Side-chain replacements in a minibinder against CheW

The target is the chemotaxis protein CheW from Chloroflexus, with this sequence: MSLLKPPPTAMVIVCRIGSRFVALPLHTVVHTARLGELTPPGDAPAVVCGIVSLQGTTVPVIDGRSLLGEPPAYDLDSHILLVTTDDDQSPEIGLLVDEVISLHRVDADGLAPLTHIDGFSCGVVNDLPQPALLLDVDELFAIAHGSTRD

The starting design is a minibinder of 73 residues: MRYRVIEFKGYDGKQYYAVVYLNDEGEDLLRIFQKKDGEWIVFSFDEDTNELIELDEDAPEEYYEALERYLNQ

Here is the predicted structure of the unmutated complex.
Amino acid sequence: MSLLKPPPTAMVIVCRIGSRFVALPLHTVVHTARLGELTPPGDAPAVVCGIVSLQGTTVPVIDGRSLLGEPPAYDLDSHILLVTTDDDQSPEIGLLVDEVISLHRVDADGLAPLTHIDGFSCGVVNDLPQPALLLDVDELFAIAHGSTRD
Amino acid sequence: MRYRVIEFKGYDGKQYYAVVYLNDEGEDLLRIFQKKDGEWIVFSFDEDTNELIELDEDAPEEYYEALERYLNQ
């Protein structure tokens, strides 16, 4: 009889946005893409900088710098992380970052819970060379789709 | 989708590609790749140290096919 239930492994992908660092759970990232030309977002929340089309599906892209209050900028090394809130493997939002830096397994004591006063962070990953904000992908989804604050 | 490709630069400034295979049971099998001098170098991720460990052997061919599709899009 196997009674071994491994503790949840928190593999994250660490990214830089301006002068700041964020982390997303690895399993929520469907894939990455280099920054291409974005379709204008129309009537979307201000932090949404555009829309990408992926095999017939349109995905709103959050400007990570706008989200964190950094000056907006794009360059050739910028990437979009395509992210999902469930295990369906279909991306639901994009997050524009300046750089995708590393994979990282977060130790149990390497994560400091954070009351998400900013509306989109749920912790700080401290066992990195630079501390990173752990993003709440459900809040990112709500932000990207214009959900009212509730 | 059976394979996820995540491009990252690493703290050493070098370009890597993480390829994550999803089997029918949702299990993730991760390998990391670097292209150097026209050839792929294969790494595993050591979860105890958060380091890349170079492997002496090739990954299954499907991983290289996923990389080629990602790079040619």
């Amino acid at each position: 009889m196997s009674l071994l239930k491994p503790p949840p492994t928190a593999m994250v992908i660490v990214c830089r946005i301006g002068s700041r660092f964020v982390a997303l759970p690895l399993h929520t990232v469907v894939h990455t893409a280099r920054l291409g030309e974005l379709t204008p977002p129309g009537d979307a929340p201000a932090v949404v900088c555009g829309i990408v089309s992926l095999q017939g599906t349109t995905v709103p892209v959050i400007d990570g710098r706008s989200l964190l209050g950094e000056p907006p900028a794009y360059d050739l090394d910028s990437h979009i992380l395509l992210v999902t809130t469930d295990d369906d493997q279909s991306p639901e939002i994009g997050l524009l970052v300046d750089e995708v830096i590393s994979l990282h397994r977060v130790d149990a004591d390497g994560l400091a819970p954070l009351t998400h006063i900013d509306g989109f962070s749920c912790g700080v990953v401290n066992d990195l060379p630079q501390p990173a904000l752990l993003l709440d992908v459900d809040e990112l989804f709500a932000i990207a789709h214009g959900s009212t604050r509730d | 989708m059976r394979y996820r490709v995540i491009e990252f630069k690493g703290y050493d400034g070098k370009q890597y590609y993480a390829v994550v295979y999803l089997n029918d049971e949702g299990e993730d099998l991760l390998r990391i790749f670097q292209k150097k001098d026209g050839e792929w170098i294969v790494f595993s991720f050591d979860e105890d140290t958060n380091e890349l460990i170079e492997l002496d052997e090739d990954a299954p061919e499907e991983y290289y096919e996923a990389l080629e599709r990602y790079l040619n899009q």

Every structure and outcome here comes from prediction rather than measurement.

Should the M1→S mutant of the binder be considered a downgrade from the starting design? No, it is a predicted upgrade. M1, in the loop at the binder's N-terminus, rests against target H31, whereas the small, polar serine makes no lasting contact with the target. The loss of a contact does not by itself explain the gain. S1 is carried forward, and this mutant becomes the baseline, the best design so far.

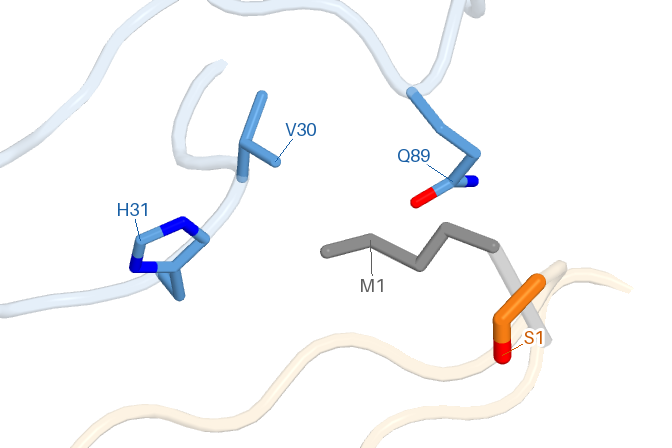
M1→S near target V30, H31 and Q89, with the old side chain in gray, the new one in orange and target residues in blue. Each close-up shows one of several predicted models, with close polar atoms joined by dashes; the text counts only contacts that most of the models share.

If the binder carried E25→K, would its binding get stronger? No, predicted binding stays about the same. The replacement reverses a charge in a binder loop, but neither side chain engages the target. Elsewhere, binder E47 loses its contact with target M11 at no evident cost. The baseline keeps E25.

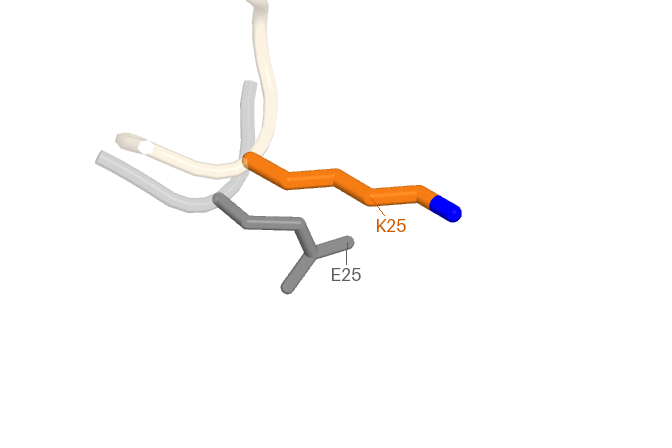
E25→K, with no target residue close enough to be drawn.

Is E65→K expected to increase the binder's affinity for the target? No, essentially no change is expected. Position 65 lies in the binder's helix, where neither glutamate nor lysine makes a persistent target contact. The new positive charge probably has no partner within reach, and it is not adopted.

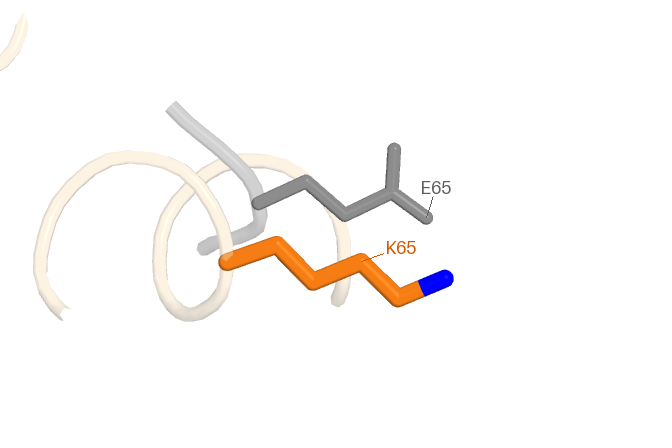
E65→K, with no target residue near enough to appear.

Is the L29→I mutant a step down from the baseline? No, it is predicted to be a lateral move. This position in the binder's third strand stays hydrophobic and has no stable target contact with either side chain. Binder R4 shifts a hydrogen bond from the backbone of target H27 to that of L26, apparently an even trade. L29 stays.

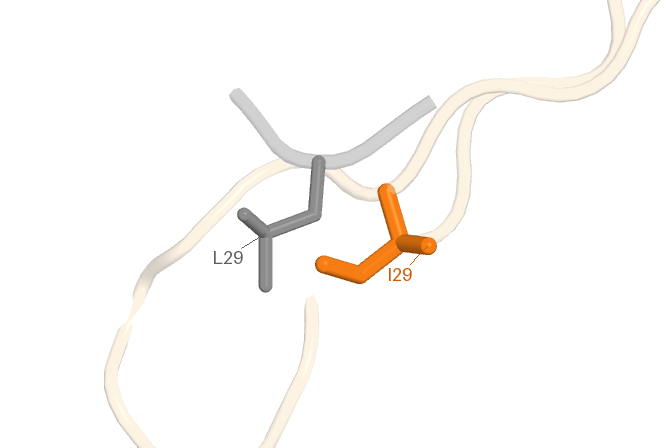
L29→I, with no target residue within drawing range.

Would F8→M make the binder hold the target more tightly? No, modelled binding is about the same. F8, in the binder's first strand, lies against target V100, I101, S102 and L103. Methionine keeps these contacts except for I101, and neighbouring binder K9 picks up target E99. A flexible hydrophobic chain seems able to stand in for the aromatic ring, but the baseline retains F8.

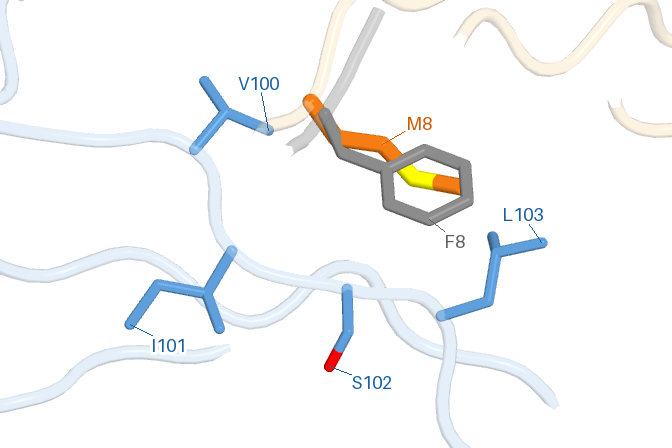
F8→M beside target V100, I101, S102 and L103.

Should we expect higher affinity from L30→V? No, the prediction is largely unchanged. Leucine reaches from the binder's third strand to target L103, while the shorter valine only grazes target L26 and L103. Binder F8 also loses touch with L103, and binder R4 again swaps the backbone of target H27 for that of L26. The design appears to tolerate looser packing here, though the replacement is not kept.

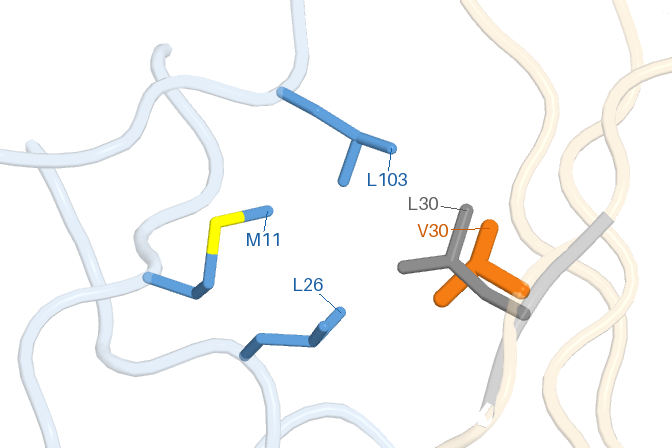
L30→V with target M11, L26 and L103.

Does the R4→Y mutant count as a downgrade from the baseline? Yes, a large downgrade is predicted. In the baseline, R4 in the binder's first strand hydrogen-bonds to the backbone of target H27, V29, D87 and D88 and leans on V30. Tyrosine preserves only the V30 contact.

Arginine's long side chain ends in a group that can donate hydrogen bonds to several backbone carbonyls at once, which a rigid ring with one hydroxyl cannot match. Losing that network is the likely cause of the drop. A backbone hydrogen bond gained between binder V5 and target T32, and a new contact between binder Y70 and target H31, do not make up for it. R4 stays.

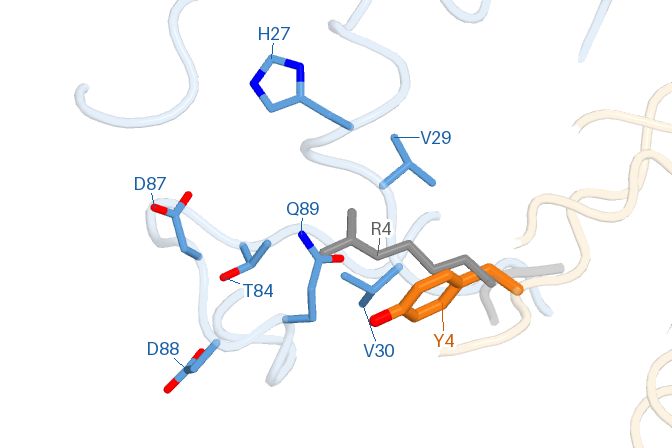
R4→Y among target H27, V29, V30, T84, D87, D88 and Q89.

If the binder carried Y70→F, would it bind more strongly? No, computed binding stays about level. From the binder's helix, Y70 touches target T32 and hydrogen-bonds to both its backbone and its side chain. Phenylalanine lacks the hydroxyl and keeps only the packing, which suggests that these hydrogen bonds add little overall. The baseline keeps Y70.

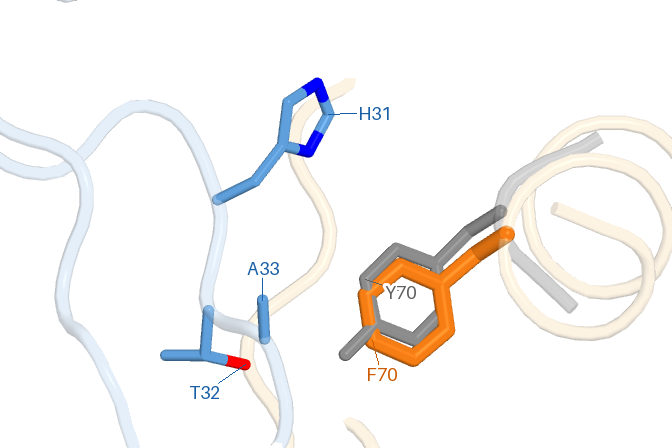
Y70→F next to target H31, T32 and A33.

Is N50→T expected to raise affinity? No, a large decrease is expected. N50, in the binder's fifth strand, fits against target H104 and R105, hydrogen-bonding to H104 and to the backbone of R105. Threonine merely brushes R105. Although also polar, it is shorter and branches close to the backbone, so its hydroxyl probably cannot reach the partners that the asparagine amide serves as donor and acceptor. N50 is retained.

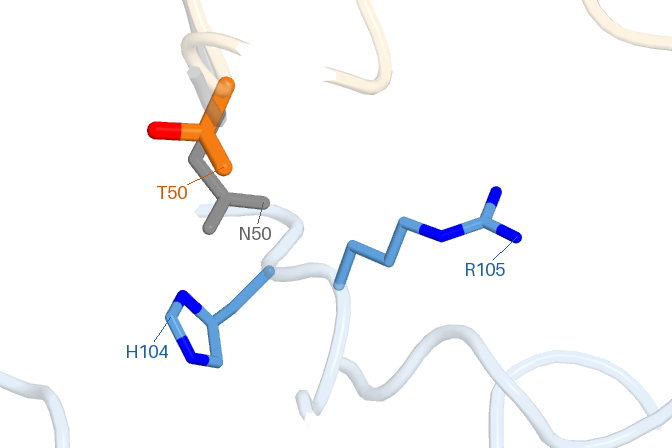
N50→T beside target H104 and R105.

Should the E47→D mutant be rated below the baseline? No, the two are predicted to be about equal. E47, in a binder loop, contacts target M11 and R105 and forms a salt bridge with the latter. The shorter aspartate gives up M11 and the salt bridge, but still lies against R105 and makes a backbone hydrogen bond to it. Binder R4 also moves its bond from target H27 to L26. The salt bridge appears dispensable, yet with no gain from the change, E47 stays.

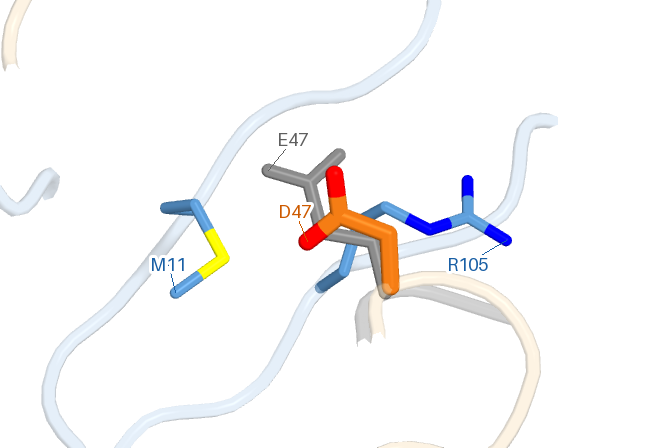
E47→D with target M11 and R105.

Would binding strengthen with E7→K? No, it is predicted to stay about the same. E7, in the binder's first strand, forms a salt bridge with target R34, and lysine instead puts a positive charge near that arginine. This looks unfavourable, but the binder's backbone hydrogen bond to target T32 survives. That bond may matter more than the charge pair, which water can screen. The baseline is unchanged.

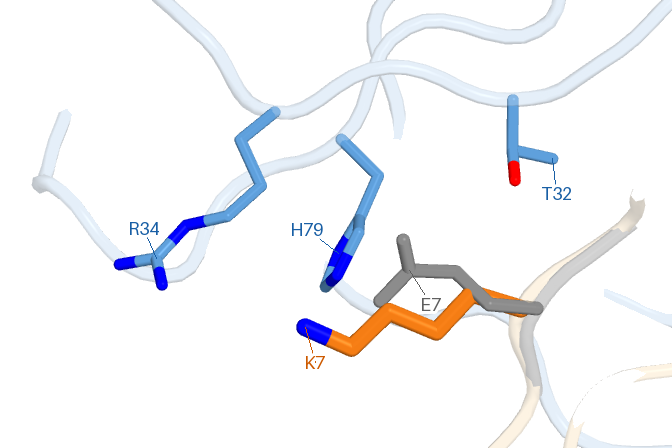
E7→K near target T32, R34 and H79.

Is a gain in affinity expected from Y70→W? No, the expected affinity is much the same. Tryptophan hydrogen-bonds to the backbone of target T32 but loses tyrosine's other contacts with that residue. Elsewhere, binder R4 gains a bond to the backbone of target L26, binder E47 gains a backbone bond to target R105, and binder F8 loses target S102 and L103. Tyrosine, phenylalanine and tryptophan thus fare alike at position 70, suggesting that the choice of ring matters little. Y70 remains.

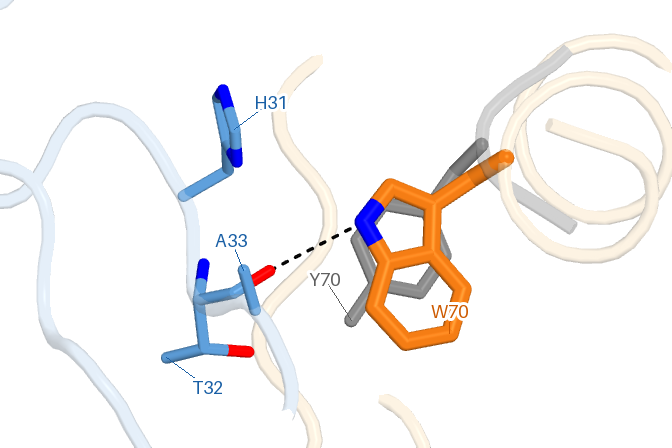
Y70→W next to target H31, T32 and A33.

Is the F8→I mutant a downgrade from the baseline? No, the prediction amounts to a sideways move. Of the target stretch from V100 to L103 that phenylalanine covers, the compact isoleucine touches only L103. Binder N50 also stops packing against target R105, and binder R4 trades target H27 for L26. As with methionine, a different hydrophobic side chain seems sufficient despite covering less of the target. F8 is kept.

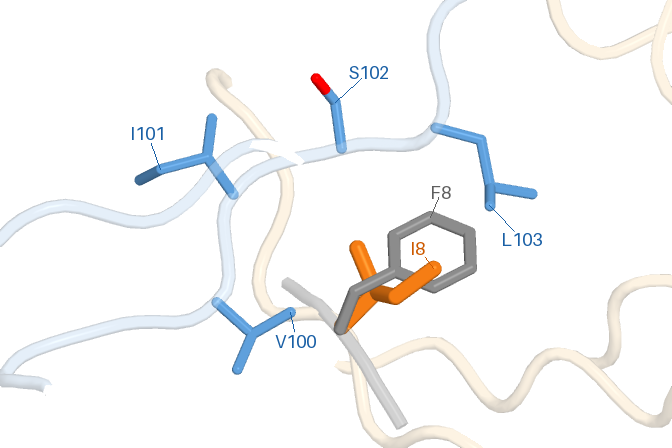
F8→I beside target V100, I101, S102 and L103.

If the binder carried E47→I, would its grip on the target tighten? No, modelled binding hardly changes. Isoleucine still rests on target R105, but it cannot form the salt bridge and does not keep the contact with target M11. Together with the aspartate mutant, this suggests that position 47 does not need a negative charge. The replacement is not carried forward.

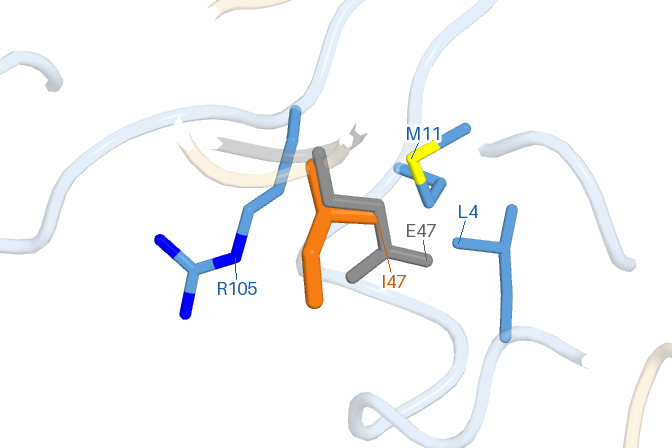
E47→I with target L4, M11 and R105.

Is A18→L expected to increase affinity for the target? Yes, an increase is expected. A18, in the binder's second strand, scarcely reaches target L103, whereas leucine settles against it. The larger nonpolar side chain probably fills spare room and buries more of this hydrophobic surface. Meanwhile, binder F8 gives up its own contact with L103, and binder R4 shifts from target H27 to L26. Both shifts also occur in mutants with no gain, so the new leucine packing is the likelier cause. L18 joins S1 in the baseline.

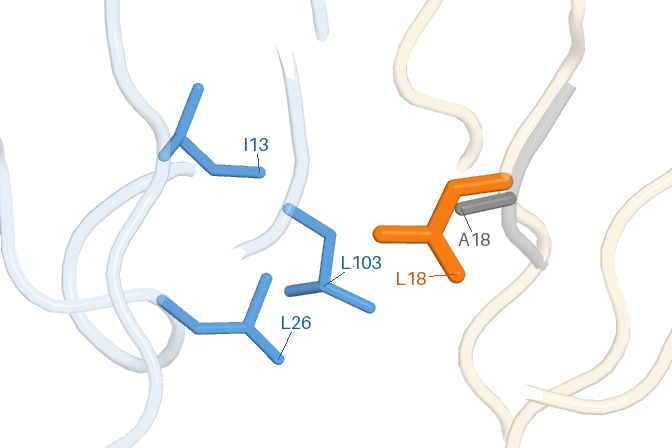
A18→L with target I13, L26 and L103.

Should the F8→L mutant be considered a downgrade from this new baseline? No, it is predicted to be essentially level. With L18 present, binder F8 contacts target V100, I101 and S102, and leucine holds on to I101 and S102. As with methionine and isoleucine, the result points to a position that accepts a range of hydrophobic shapes. F8 stays.

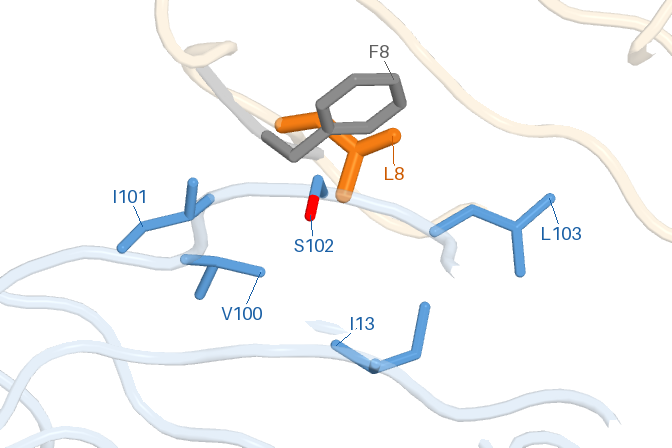
F8→L beside target I13, V100, I101, S102 and L103.

The best design overall carries M1→S and A18→L, and its confidently predicted interface is rated far better than that of the start. Its sequence is: SRYRVIEFKGYDGKQYYLVVYLNDEGEDLLRIFQKKDGEWIVFSFDEDTNELIELDEDAPEEYYEALERYLNQ

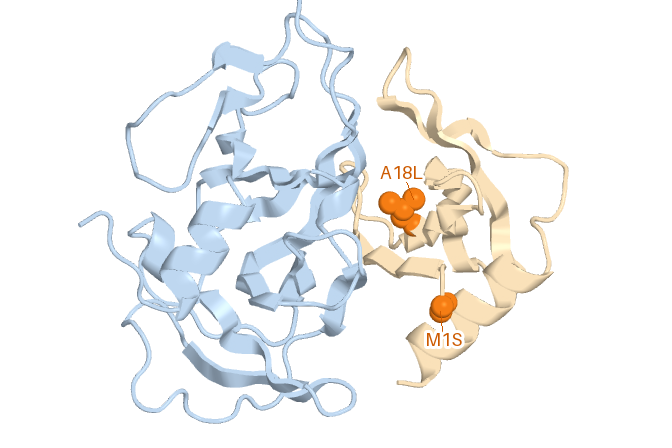
The final complex, with the target in pale blue, the binder in pale orange and the side chains from M1→S and A18→L as orange spheres.

Against this target, the predictions favor a binder with well-placed polar side chains at positions 4 and 50. Arginine at 4 hydrogen-bonds to the target backbone, at L26 and V29 in the final design, and asparagine at 50 bonds to target H104 and the backbone of R105. Tyrosine at 4 and threonine at 50 are the replacements to avoid, as each loses those bonds and sharply weakens predicted binding. The predictions also favor leucine over alanine at position 18, against target L103, and serine over methionine at position 1, for reasons the contacts do not reveal.

The modelled interface further rests on backbone hydrogen bonds from binder V5 and E7 to target T32, and from binder K9 and G10 to target V100 and I101. Binder I6, Y11, V20 and F45 supply hydrophobic and aromatic packing, although no mutant tests them.

There is more freedom elsewhere. Position 8 accepts several sizeable hydrophobic side chains, position 30 a smaller valine, and position 70 any of the aromatic rings tried, while positions 7 and 47 can each do without a salt bridge. The replacements at 25, 29 and 65, which have no lasting target contact, bring no predicted benefit. Above all, the predictions favor preserving the hydrogen bonds of R4 and N50 while filling the space between binder position 18 and target L103.